An isoleucine with its backbone open to hydrogen bonding lay at the centre of this site on the rhodanese domain of rice arsenate reductase 2.1, in a strand flanked by a helix and loops. The structures and binding effects described here were a prediction model's plausible guesses, and none was measured.

Target sequence: SNPRVAIIDVRDEERSYQAHIGGSHHFSSRSFAARLPELARATGDKDTVVFHCALSKVRGPSCAKMFSDYLSETKEESGTKNIMVLERGFNGWELSGQPVCR

Starting nanobody: AVQLQASGGGFVQPGGSLRLSCAASGFTISGYSMGWFRQAPGKEREFVSAITGSGGSPAYADSVKGRFTISRDNSKNTVYLQMNSLRAEDTATYYCAAAGARVIIGHNLSFMDYWGQGTQVTVSS

Co-folded model of the target and the binder:
């Protein structure tokens, strides 16, 4: 794992009954907007923040953009330099044989 | 009013070269990640290349690596795409786009804050 990278899982119920990427943080898409200040504080020391949902087609990209907009509008400094989305989401990660936690 | 004006498209023979320009107005590109996408008739818009506002190496789709080069000139508020060794498969409308400086532009289109109108590139066989 890379201590300068945070992985943000924005899946909703899936997180509770499916595997997840080890070390990832769960910020459910349903409550994501309300938790933006919490996320910004939790990731302020990370160079890169990577978002994903199941497929990274809707929820992941939407949350990532929301976070990017939030950091641009806030007056607090953030160490985050890169915001990205895990292509193919958790499903692609798992199907490619990458390690997961259960 | 924010605008991205793409230009430099045209008709070219296979193996030829074109240089696309994307001039921004209403914002400064130094605070944005900039990218190029393309769309052929009947196909989905696809990622071509990007250069981040926060640094890092430029990115390219596999189909264009080694042939296309993205660059930016902040003093002219313009991003460029140098297209060499053009093929018929490169025929498309090319669009430039801007996203937040921290955003790593890739295949997902919903990151973009702004889109240009596009410029047509036609490579005849």
């Amino acid at each position: 794992s890379n201590p300068r990278v945070a992985i943000i899982d924005v899946r909703d119920e899936e997180r509770s009954y499916q595997a997840h990427i080890g070390g990832s943080h769960h910020f459910s898409s349903r409550s994501f907007a309300a938790r933006l200040p919490e996320l910004a504080r939790a990731t302020g020391d990370k160079d890169t923040v990577v978002f994903h949902c199941a497929l990274s087609k809707v929820r992941g990209p939407s949350c990532a953009k929301m976070f990017s907009d939030y950091l641009s509008e806030t007056k607090e400094e953030s160490g985050t330099k890169n915001i990205m989305v895990l292509e193919r989401g958790f499903n692609g990660w798992e199907l490619s044989g990458q390690p997961v936690c259960r | 009013a924010v605008q991205l004006q793409a230009s430099g498209g045209g008709f070219v023979q296979p193996g030829g070269s074109l240089r696309l320009s994307c001039a921004a107005s209403g914002f400064t590109i130094s605070g944005y990640s900039m990218g190029w996408f393309r769309q052929a008739p009947g196909k989905e818009r696809e990622f071509v290349s990007a250069i981040t506002g926060s640094g890092g190496s430029p990115a390219y789709a596999d189909s264009v690596k080694g042939r296309f080069t993205i660059s930016r000139d902040n003093s002219k508020n313009t991003v460029y795409l140098q297209m060499n060794s053009l093929r018929a498969e490169d025929t498309a409308t090319y669009y430039c786009a801007a996203a937040g400086a921290r955003v790593i532009i890739g295949h997902n289109l919903s990151f973009m804050d702004y889109w240009g109108q596009g410029t047509q590139v036609t490579v005849s066989s």

Numbering runs sequentially along each chain, without an antibody scheme. The target's isoleucine, I83, paired its backbone with those of R102 and V103's neighbour I104 in the binder's CDR3 loop.

## Step 1: R102Q and D113Y

The CDR3 substitutions R102Q and D113Y came out far behind the start in the prediction. R102 had rested against target L71, T80, K81 and I83 and hydrogen-bonded to the T80 backbone, while D113 formed a salt bridge with target K65. Shortening one side chain and neutralizing both may explain why no reliable pose emerged.

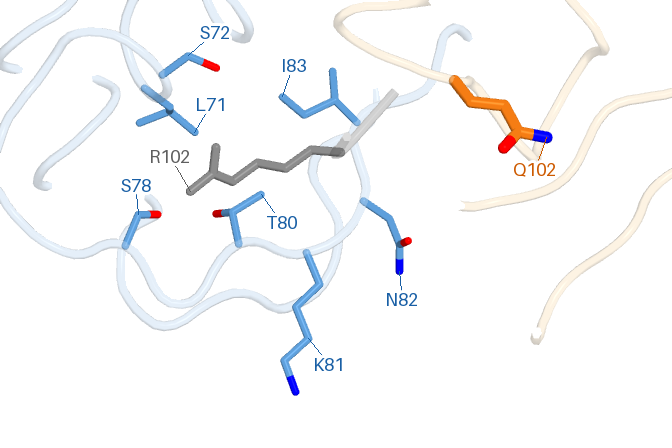
R102Q overlaid on the earlier pose, with the old side chain gray, the new one orange, and target residues including L71, T80 and I83 blue. Only one of the repeated predictions is pictured each time, with dashes for its possible hydrogen bonds; the discussion ignores those that don't recur across predictions.

## Step 2: S54N and R102Q

With S54N in CDR2 and R102Q, the modelled interface deteriorated sharply. The binder's placement became uncertain. S54 had made no steady target contact, so suspicion fell on the loss of arginine's reach and charge.

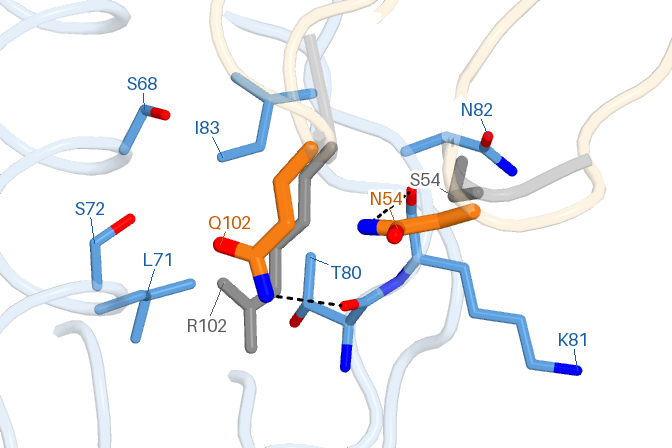
R102Q and S54N near target L71, T80, K81 and N82.

## Step 3: S54T and R102N

S54T with R102N also fell far behind in the prediction, leaving no dependable pose. Asparagine was probably too short to lie along target L71 and K81 while reaching the T80 backbone.

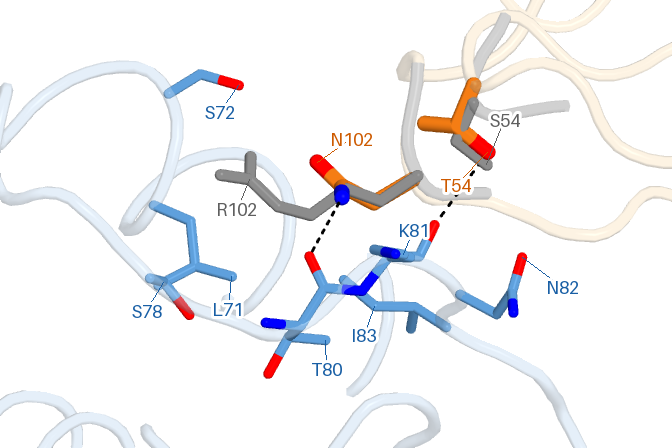
R102N and S54T beside target L71, T80 and I83.

## Step 4: I104V and S110W

I104V and S110W, both in CDR3, improved the modelled interface and were carried forward. Valine kept the packing against target N82 and M84 and the backbone pairing with I83. Where serine had only grazed target P61 and K65, tryptophan leaned on P61 and hydrogen-bonded to the K57 backbone. Elsewhere, binder S54 gained contact with target K81, and binder F111 lost target M84. Either substitution could have supplied the benefit.

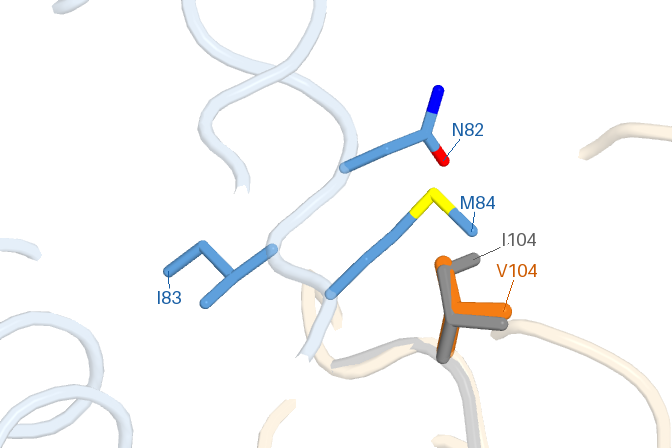
I104V against target N82, I83 and M84.

## Step 5: N108W and W110Y

N108W and W110Y put the design far behind the running best in the prediction. Both CDR3 positions had touched target P61. A bulky ring at 108 may have crowded that patch, though the pose was too uncertain to tell.

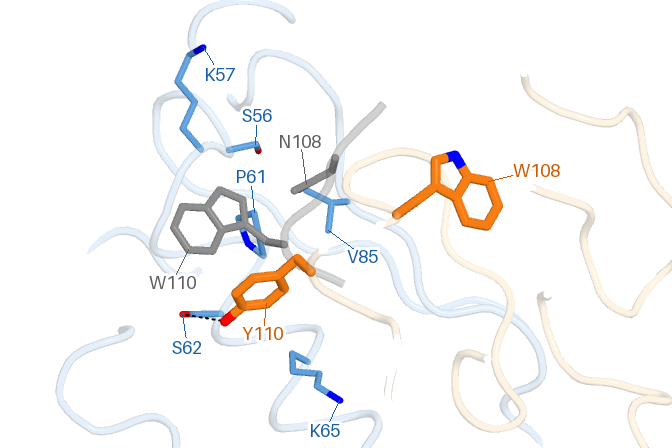
W110Y and N108W around target S56, K57 and P61.

## Step 6: R102Y and F111L

The modelled interface deteriorated badly under R102Y and F111L, and no trustworthy pose remained. F111 in CDR3 had covered target A64 and V85. Leucine preserved its hydrophobic character, whereas a rigid tyrosine seemed a poor imitation of the flexible, charged R102.

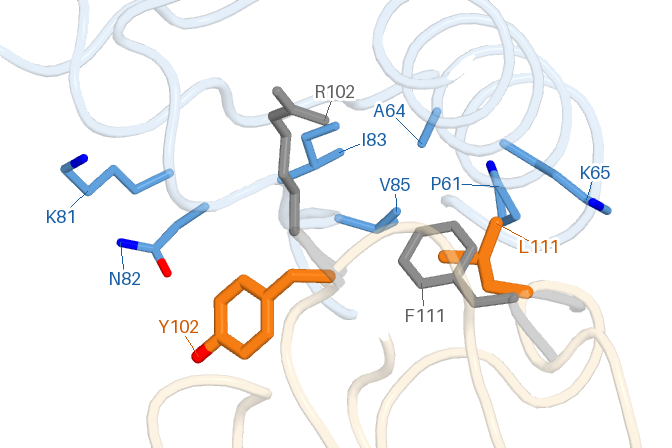
R102Y and F111L on the earlier pose, with target A64, K81, I83 and V85.

## Step 7: G100F and V104W

G100F plus V104W came out far behind in the prediction. G100 had just brushed target S68, and V104 had sat against the target strand. The variant could not be placed reliably, perhaps because large rings obstructed CDR3's backbone pairing with target I83.

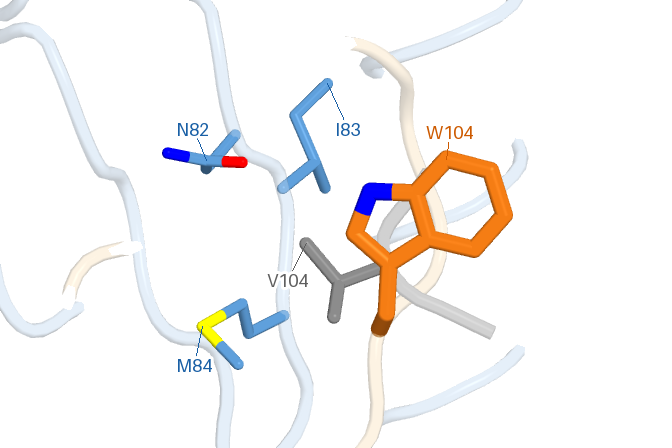
V104W beside target N82, I83 and M84.

## Step 8: H107D and F111V

After H107D and F111V, the modelled interface deteriorated severely, with no clear pose. H107 in CDR3 had lain against target E87, which would be expected to repel an aspartate. Valine may also have fallen short of target A64 and V85.

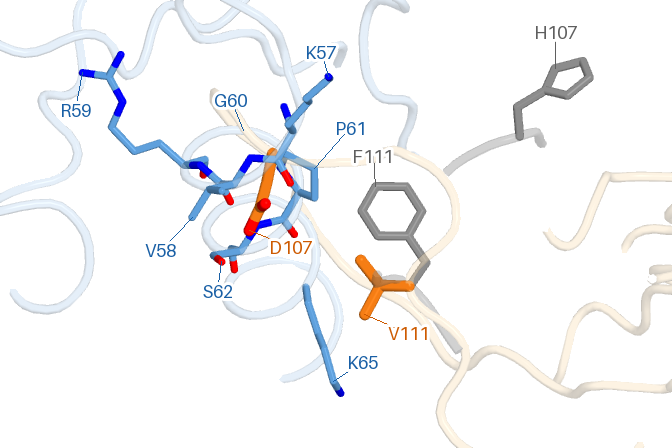
F111V and H107D on the earlier pose, near target K57, P61 and K65.

## Step 9: R102Y and V104S

Pairing R102Y with V104S left the design far behind in the prediction. Both positions had gripped the backbone of target I83, and the pose was now unresolved. Serine presumably offered less packing surface than valine to target N82 and M84.

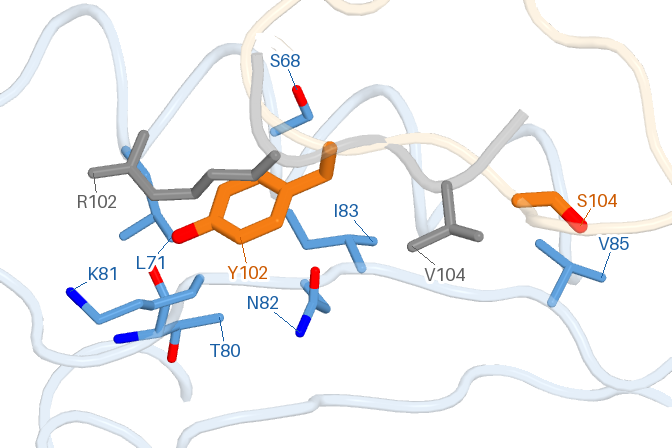
R102Y and V104S on the earlier pose, with target L71, N82 and I83.

## Step 10: S54W and V103W

S54W and V103W made the modelled interface deteriorate greatly. S54 had by now been hydrogen-bonding to the backbone of target K81, while V103 skimmed target S68 and I83. No credible pose emerged, suggesting that light contact need not mean room for tryptophan.

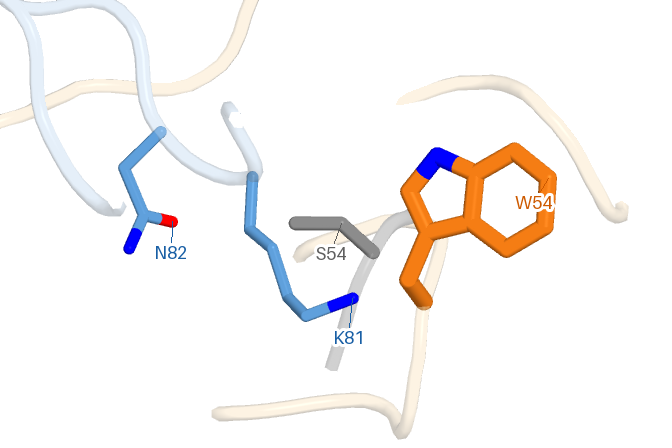
S54W on the earlier pose, beside target K81 and N82.

## Step 11: S54D and R102V

The prediction placed S54D with R102V far behind, without a settled pose. Valine could not replace arginine's side-chain hydrogen bond to target T80, and aspartate, lacking serine's hydroxyl, may have suited the target K81 backbone poorly.

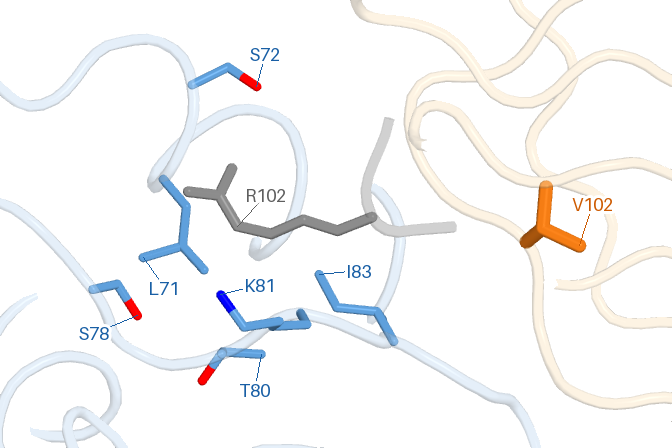
R102V on the earlier pose, among target L71, T80, K81 and I83.

## Step 12: T52H and F111L

T52H and F111L came out ahead in the prediction and joined the running best. In CDR2, threonine had scarcely reached target N82, but histidine hydrogen-bonded to it and to the K81 backbone, as binder S54 let go of K81. Leucine kept target V85 and exchanged A64 for P61.

The new polar contacts were a plausible source of the gain, although neither substitution was tested alone. Leucine's acceptance here also pointed to R102Y as the likelier problem in step 6.

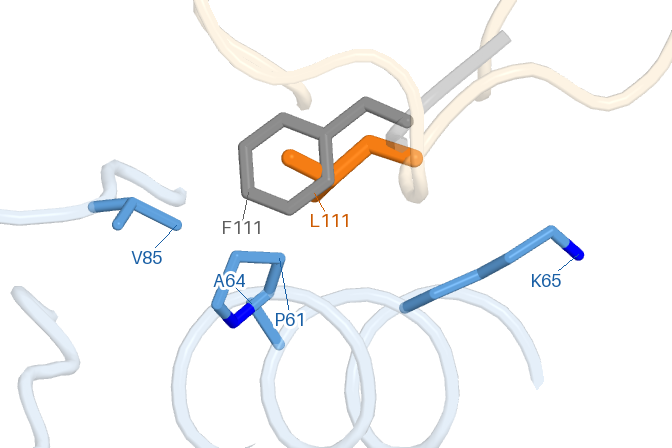
F111L among target P61, A64, K65 and V85.

## Step 13: M112R and D113Q

With M112R and D113Q near the end of CDR3, the modelled interface deteriorated steeply. M112 had lightly touched target K65, the salt-bridge partner of D113. Removing the acid and adding a positive charge near that lysine could account for the uncertain pose.

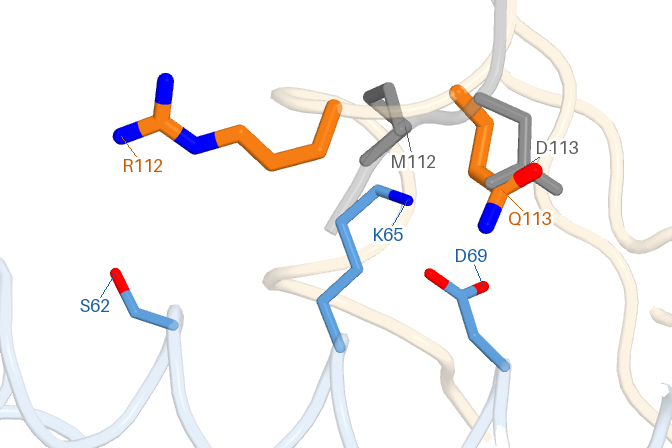
D113Q and M112R on the earlier pose, facing target S62, K65 and D69.

## Step 14: G100N and M112W

G100N and M112W finished far behind in the prediction, with no convincing placement. The old residues' faint contacts with target S68 and K65 did not explain this. The loop may have needed glycine's flexibility or methionine's shape.

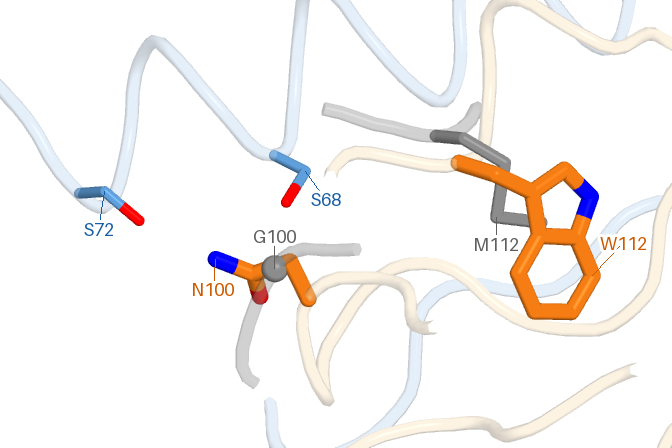
G100N and M112W with target S68 and S72.

## Step 15: N108W and M112E

Under N108W and M112E, the modelled interface deteriorated heavily and the pose became doubtful. Glutamate might have complemented target K65, but any benefit was hidden. As in step 5, tryptophan was possibly too large beside target P61.

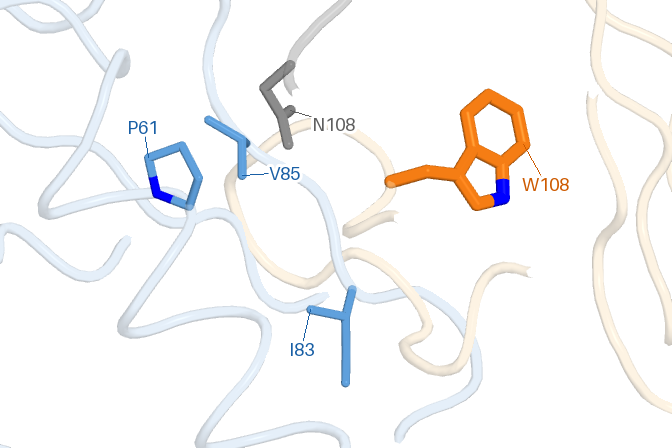
N108W on the earlier pose, near target P61, I83 and V85.

## Step 16: N108D and L111W

N108D with L111W landed far behind in the prediction. Aspartate only skirted target S56, P61 and V85, while tryptophan traded leucine's P61 and V85 contacts for A64 and K65. Binder H52 lost its hydrogen bonds and H107 its packing against target E87, suggesting that the whole binder had shifted.

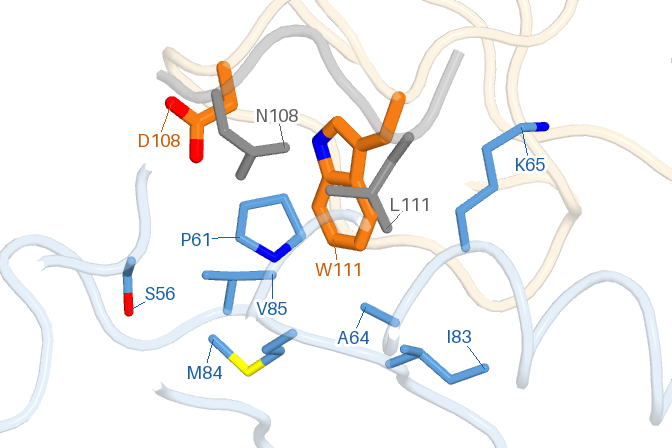
L111W and N108D among target S56, P61, A64, K65 and V85.

## Step 17: N108S and W110S

The modelled interface improved with N108S and W110S, and both were kept. S108 still met target P61. Position 110 returned to its starting serine, giving up packing against target V58 and P61 for glancing contact with P61, S62 and K65. The contacts did not explain the gain, though smaller side chains may have let the loop settle.

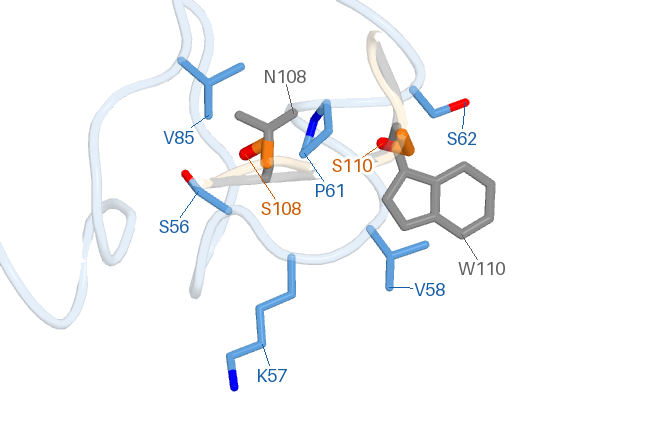
W110S and N108S around target S56, V58, P61 and S62.

## Step 18: R102Y and V103I

R102Y and V103I came out far behind the running best in the prediction, with no reliable pose. V103I was a mild change at a position barely meeting target S68 and I83, so losing arginine's packing and its bond to target T80 seemed the likelier cause.

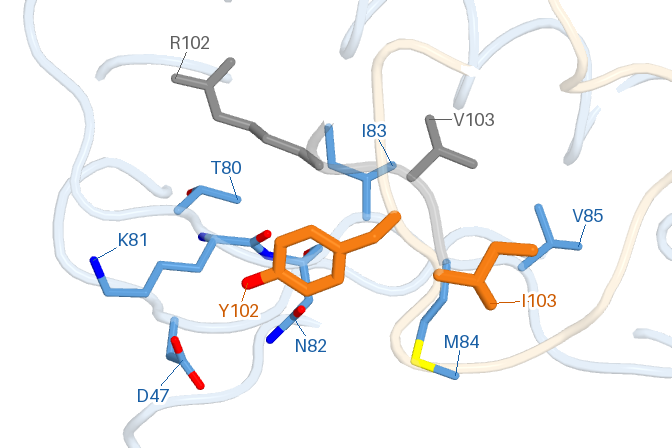
R102Y and V103I on the earlier pose, along target T80 to V85.

## What the predictions favored

The best design came from step 17. It carried T52H, I104V, N108S and F111L and came out far ahead of the start in the prediction, with a confidently modelled interface.

Final nanobody: AVQLQASGGGFVQPGGSLRLSCAASGFTISGYSMGWFRQAPGKEREFVSAIHGSGGSPAYADSVKGRFTISRDNSKNTVYLQMNSLRAEDTATYYCAAAGARVVIGHSLSLMDYWGQGTQVTVSS

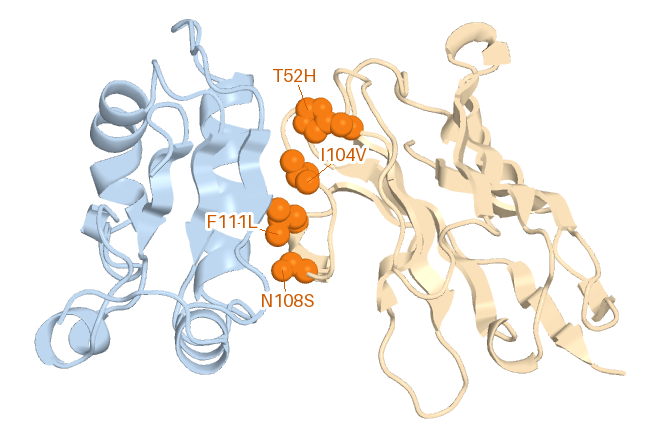
The final complex, with the target pale blue, the binder pale orange and the side chains that differ from the start as orange spheres.

The predictions favored a CDR3 that paired its backbone with target I83, using arginine at 102 and a compact hydrophobic residue at 104. Every variant lacking R102 fell far behind, although each carried another substitution too.

Around that core, they favored histidine at 52 for hydrogen bonds to target K81 and N82, and leucine at 111 against target P61 and V85. The best design also retained H107, which now hydrogen-bonded to target E87, and D113, which bridged to target K65 despite the like charge of nearby D69. Small serines suited 108 and 110 together.

As far as paired substitutions could show, the choices to avoid were large aromatics at binder positions 54, 100, 103, 104 and 108, tryptophan at 111, an acid facing target E87, and a positive charge beside target K65.